User: The target is a LAGLIDADG homing endonuclease domain-containing protein from Liquorilactobacillus: MGDWILNAKKRNQLLTVLKTLGALNVLKKDNSYDIYIVEKAFLKVMLIINFLGSIGAYFECCPVTNEKGNITVFHIIIHDYSSM

The starting design is a 91-residue minibinder: MSEKLRKARELPSFGRDRDDVIELERRREAGEDVDEAKDEIVSRVAEKMSKIFDSPEAVRKLAYERRLALAWILGEIDVEELVEKLEELTQ

Folding the sequences together gives this model.
Amino acid sequence: MGDWILNAKKRNQLLTVLKTLGALNVLKKDNSYDIYIVEKAFLKVMLIINFLGSIGAYFECCPVTNEKGNITVFHIIIHDYSSM
Amino acid sequence: MSEKLRKARELPSFGRDRDDVIELERRREAGEDVDEAKDEIVSRVAEKMSKIFDSPEAVRKLAYERRLALAWILGEIDVEELVEKLEELTQ
Repeated sequence: MGDWILNAKKRNQLLTVLKTLGALNVLKKDNSYDIYIVEKAFLKVMLIINFLGSIGAYFECCPVTNEKGNITVFHIIIHDYSSM
Repeated sequence: MSEKLRKARELPSFGRDRDDVIELERRREAGEDVDEAKDEIVSRVAEKMSKIFDSPEAVRKLAYERRLALAWILGEIDVEELVEKLEELTQ
């Protein structure tokens, strides 16, 4: 089995861990968990991404820019295909 | 601004060791002692981080976080211990 995808227990624990690292609002979608972190809190982004990489999670981190090209938010997408 | 963008784009590429973590889990489930292999992964990642971040303290903090995360995913610590340690780290 060597399955990378977190089981239901570990997925619930991950949500608790993400909250501890500063992801206060995690949005659950069909195949992902979405997190939005304001640019000023870049340390939180670093901690969250490092943790996700450490557990082999499948994720993306996308900076969101305003009309002037300034980053306002980091959008972190954690892919979860367990419901397939 | 552009510094933060560059760092943000580099973090996923050097912090993602999916294949290595899969192999560690397989070896541990087979009964092997994986402590040395875990240390090698953390050391390799810390070396990559030191090339991107100027702060040794930041690199040390991220390396410690990675060690905690590996311990949790491998079942060596439970989530309560992990959260306790992470709370200390985010102080």

Where does it sit?

Advisor: Binder helix 1 lies against target F42, M46, I49 and F59, helices 4 and 5 cover a largely hydrophobic patch around target F51, and helix 2 reaches target W4. All structures and outcomes here are computed, not measured.

User: Binder A8 packs against target F42 and F74, and binder L82 against target V17 and F51. What is the expected effect of A8P+L82A?

Advisor: It is expected to diminish binding greatly, and no reliable pose emerges. Proline may distort helix 1 while alanine removes hydrophobic bulk, but this round cannot separate the two.

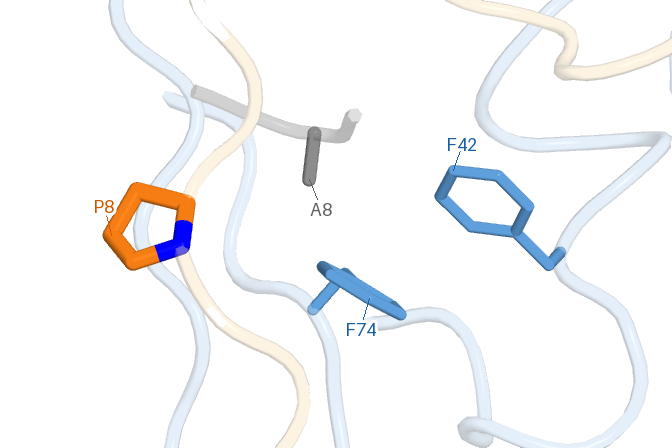
A8P overlaid on the earlier pose near target F42 and F74, with the old side chain gray, the new orange and target residues blue. Each close-up shows one of several predicted models, with close polar atoms joined by dashes; the description keeps to bonds found in a majority of the models.

User: Binder P12 touches target I49 and F59. Would P12F be worth keeping?

Advisor: Yes, predicted binding improves, making this the parent sequence, the base for further replacements. The ring meets target F59 and E60. Either that packing or the removal of proline's backbone constraint may help.

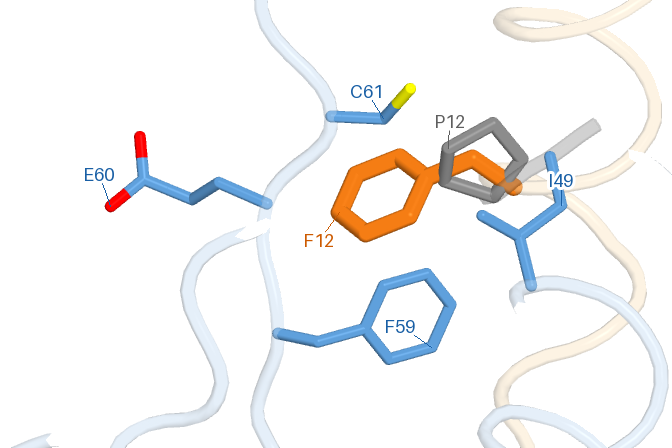
P12F with target I49, F59, E60 and C61.

User: Binder M49 grazes target N50, while binder R66 hydrogen-bonds to target N50 and S54. Is the computed effect of M49S+R66L on affinity positive, negative or null?

Advisor: Negative, by prediction. Serine makes no stable contact, and leucine still touches target S54 but cannot supply arginine's hydrogen bonds, the likely cost.

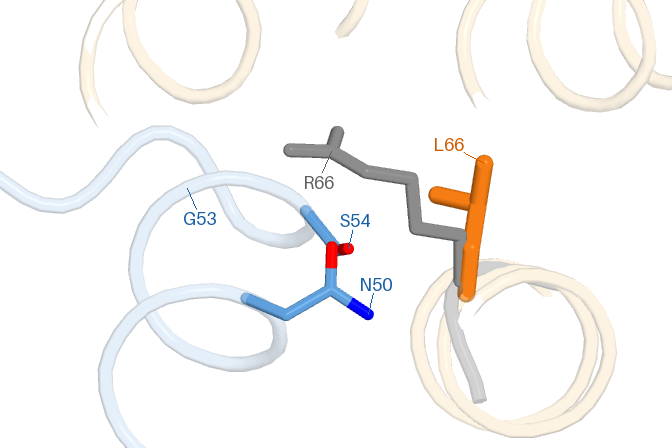
R66L with target N50, G53 and S54.

User: Binder K7 rests on target F42, and binder V79 on target Q13. Is weaker binding predicted for K7Y+V79E?

Advisor: No, comparable binding is expected, so the parent sequence stays. Glutamate adds a hydrogen bond to target T16, but tyrosine leaves target F42 and helix 1 rearranges its contacts. Gains and losses may cancel.

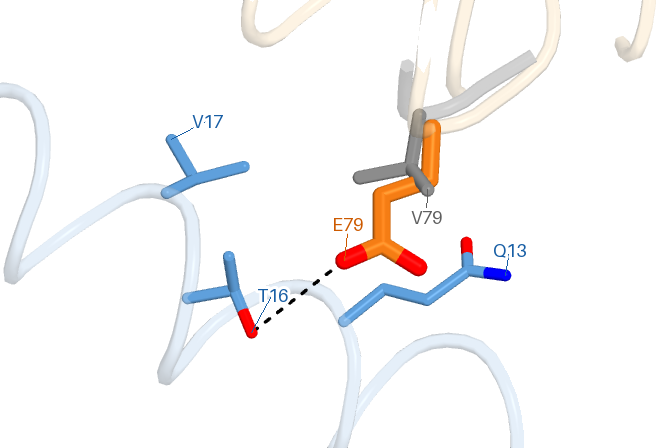
V79E with target Q13, T16 and V17.

User: Binder L5 contacts target P63 and I71, and binder A8 contacts target F42. Does L5T+A8E make a better or worse binder?

Advisor: A worse one, as modelled. Threonine loses leucine's packing, and glutamate only brushes target I71. Polar side chains probably suit this hydrophobic surface poorly.

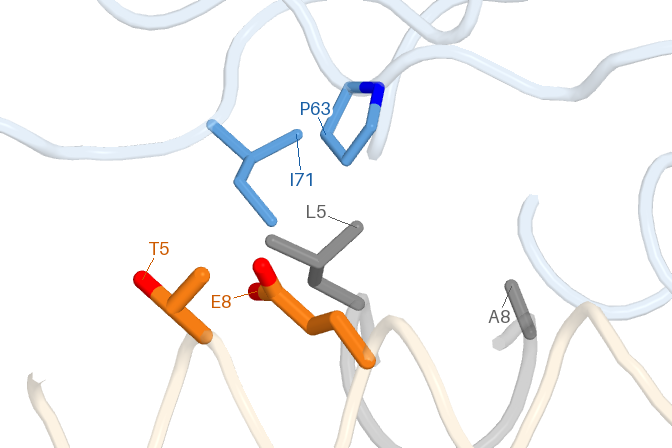
L5T+A8E near target P63 and I71, with the old binder overlaid on the new pose.

User: Binder F12 lies against target F59 and E60, and binder G15, in a loop, skims target G53 and S54. Would I regret ordering F12K+G15S?

Advisor: No, it improves predicted binding and becomes the parent sequence. Lysine keeps both contacts and adds a salt bridge to target E60, while serine lightly touches target G53 and F59. The charge pairing may help, though neither replacement is isolated.

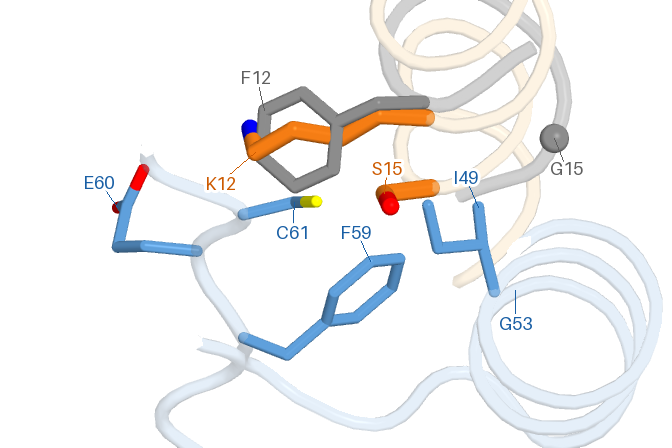
F12K+G15S with target G53, F59 and E60.

User: Binder R16 now lacks a stable contact, and binder T90, on helix 5, grazes target T20, L21 and L47. What should R16A+T90Q do?

Advisor: It is expected to enhance binding, and both replacements carry forward. Alanine's backbone hydrogen-bonds to that of target G53, perhaps because a smaller residue lets the loop settle. The longer glutamine reaches the backbone of target T20 and packs against L21 and L47. Either could account for the gain.

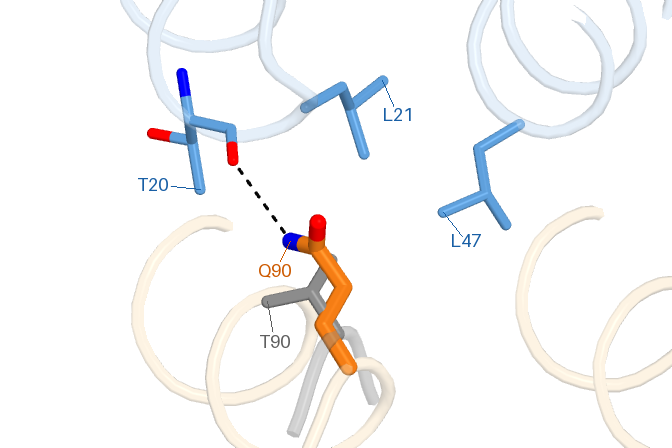
T90Q with target T20, L21 and L47.

User: Binder V21 touches target W4. Binder E65 lies against target L47 and F51 and hydrogen-bonds to N50. Is V21Q+E65F worth adopting?

Advisor: No, predicted binding declines sharply. Glutamine only skims target I55 and G56. Phenylalanine contacts target L21, L47 and F51 but gives up the hydrogen bond. That loss, reduced packing on target W4, or both may be responsible.

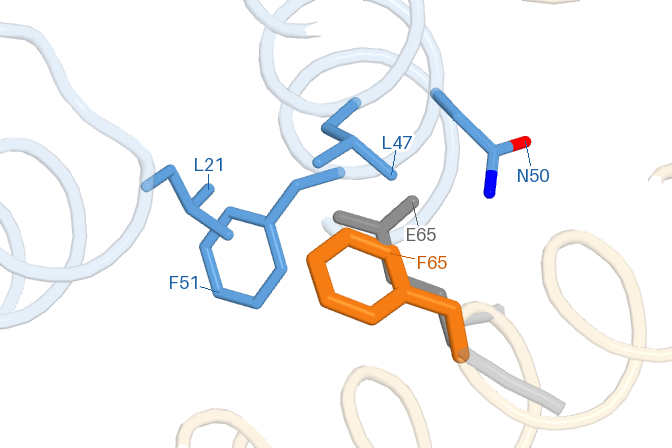
E65F with target L21, L47, N50 and F51.

User: Binder E25 brushes target W4 and I5, and binder Q90 engages target T20, L21 and L47. Which way does E25K+Q90F move predicted affinity?

Advisor: The computed effect is about null, and the parent sequence stands. Lysine grazes target I5, while phenylalanine retains only target L47. Glutamine's hydrogen bond therefore seems dispensable.

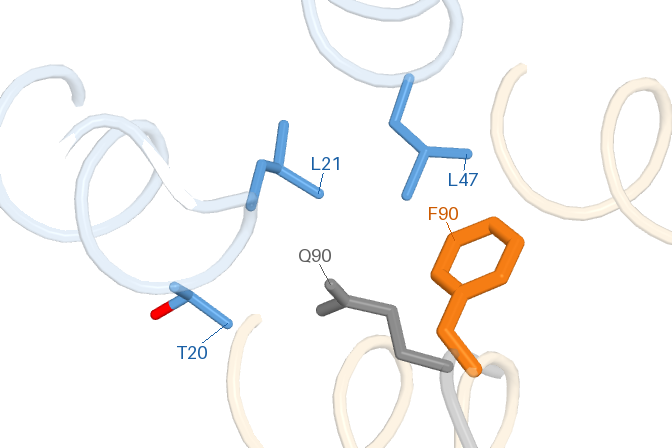
Q90F with target T20, L21 and L47.

User: Binder I22 meets target W4, and binder F53, in a loop, meets target M46. Is I22D+F53Y expected to bind less well than the parent sequence?

Advisor: No, similar binding is predicted, and neither is kept. Tyrosine preserves the aromatic packing, while aspartate loses contact, suggesting that binder position 22 is peripheral.

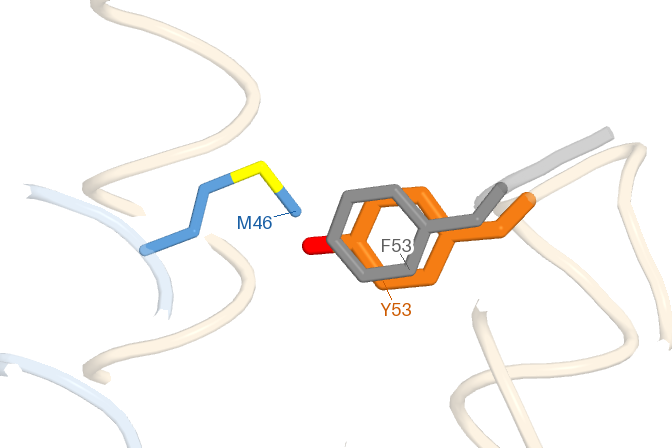
F53Y with target M46.

User: Binder K12 now packs only against target F59. Is K12H better or worse?

Advisor: Neither; predicted binding stays comparable, and lysine remains. Histidine keeps the packing and hydrogen-bonds to the backbone of target F59. That bond may merely replace one made with water.

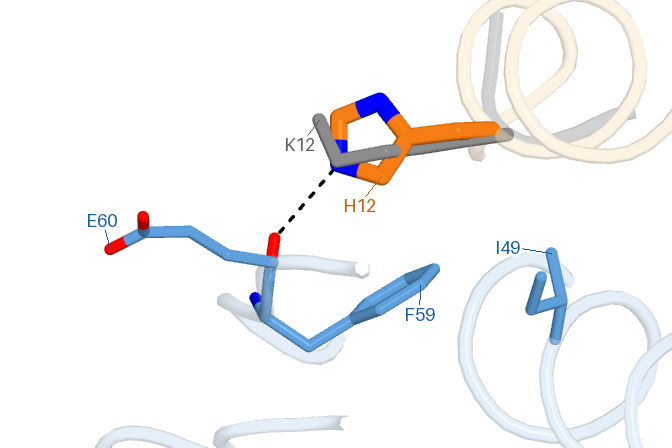
K12H with target I49, F59 and E60.

User: Binder K4 forms a salt bridge with target E39 and touches F42 and F74. Binder A8 also touches target F42. Would I regret K4E+A8I?

Advisor: Probably; modelled binding gets worse. Isoleucine reaches target F42, V45, M46, I49 and F74, but the salt bridge disappears. Charge reversal may outweigh the added packing, or the extra bulk may itself fit poorly.

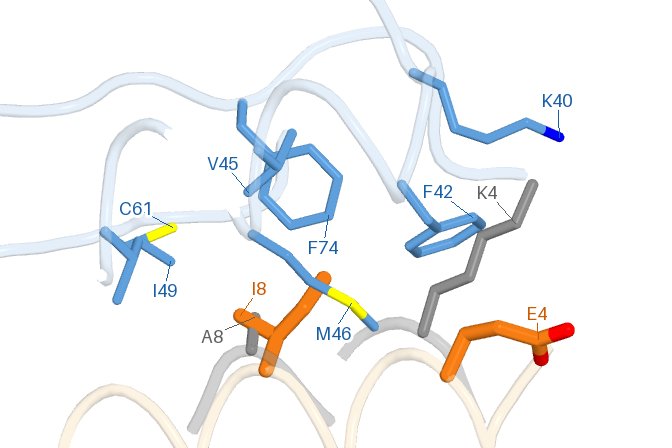
K4E+A8I with target F42, V45, M46, I49 and F74.

User: Binder V21, on helix 2, sits against target W4. What is expected of V21M alone?

Advisor: Much weaker binding is predicted, and the binder cannot be placed with confidence. Together with the glutamine variant, this suggests that longer side chains fit badly here.

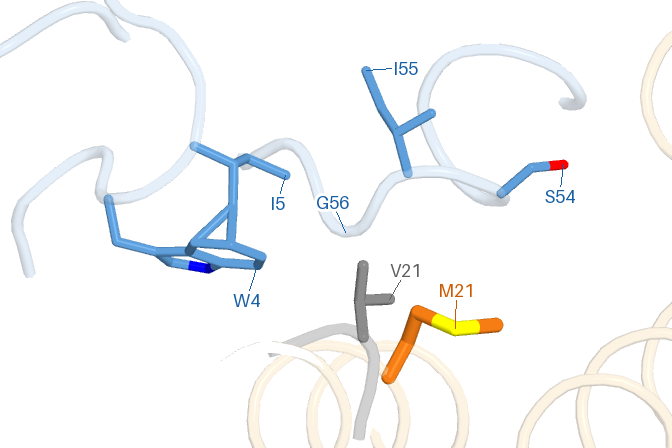
V21M overlaid on the earlier pose near target W4, I5 and I55.

User: Binder E65 hydrogen-bonds to target N50 and touches L47 and F51. Binder I73 contacts target I5 and I55, its backbone bonding to target K10. Is E65D+I73N worth keeping?

Advisor: No, predicted binding falls steeply. Aspartate scarcely reaches target L47 and N50, while asparagine bonds to target K10 and keeps I55 but loses I5. Both replacements of binder E65 sacrifice its hydrogen bond, a plausible shared cause, though neither occurs alone.

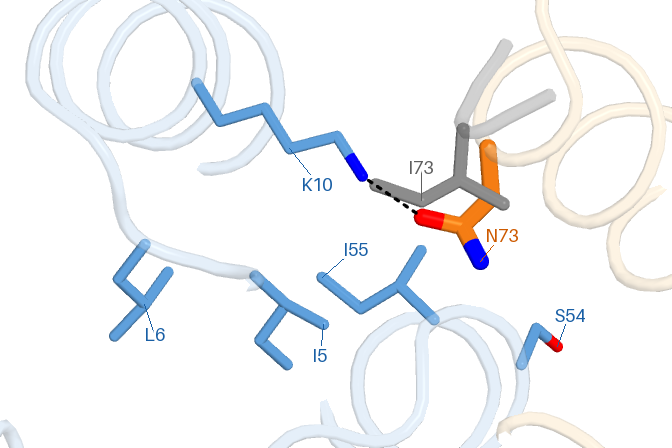
I73N with target I5, K10 and I55.

User: Binder L86, on helix 5, touches target L21. Is L86I positive, negative or null for modelled affinity?

Advisor: About null in the prediction, so leucine stays. Isoleucine contacts target T20, L21 and F51, while binder Q90 loses target L21. Packing seems mostly redistributed.

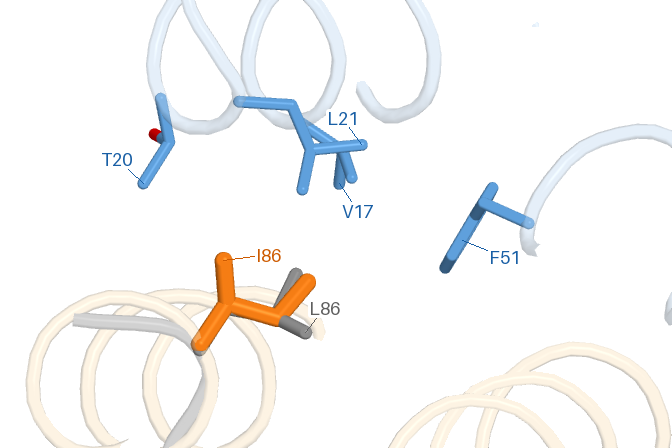
L86I with target V17, T20, L21 and F51.

User: Binder K4 pairs with target E39 beside F42 and F74, and binder E25 grazes target W4 and I5. Is K4A+E25L expected to bind less well than the parent sequence?

Advisor: Yes, weaker binding is predicted. Alanine keeps the aromatic contacts but loses the salt bridge, and leucine makes no stable contact. As with K4E, the missing charge pair is the likely cause.

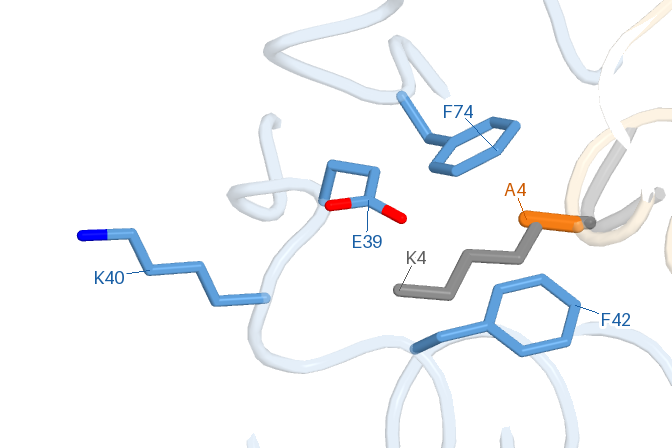
K4A with target E39, K40, F42 and F74.

User: Which design is best overall?

Advisor: The one carrying P12K+G15S+R16A+T90Q, predicted to bind far better than the start, with a confidently modelled interface: MSEKLRKARELKSFSADRDDVIELERRREAGEDVDEAKDEIVSRVAEKMSKIFDSPEAVRKLAYERRLALAWILGEIDVEELVEKLEELQQ

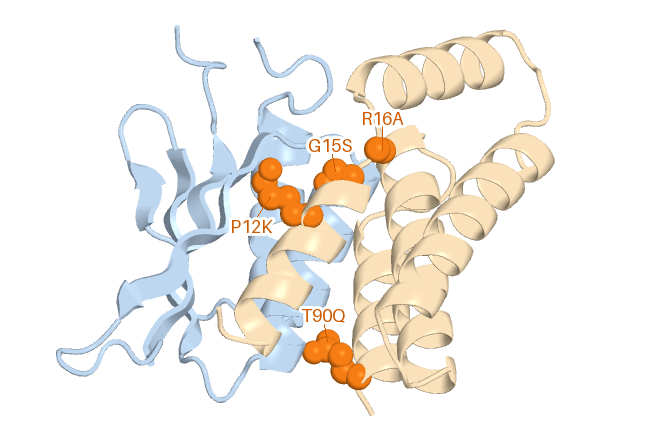
The final complex, with the target pale blue, the binder pale orange and side chains that differ from the start as orange spheres.

User: What does this target want from a binder?

Advisor: The predictions favor hydrophobic packing supported by specific polar contacts. Binder A69, W72 and L82 cover target F51, and binder L5, A8 and L11 seat helix 1. Binder K4 supplies a positive charge for target E39, while binder E65 and R66 hydrogen-bond to target N50. These roles are inferred from contacts and paired replacements.

They also favor phenylalanine, lysine or histidine over proline at binder position 12, small loop residues at 15 and 16, and glutamine or phenylalanine at 90. They argue against longer side chains at 21 and, less directly, against proline, charge or bulk at 8, or giving up the bonds to target E39 and N50 in exchange for more packing.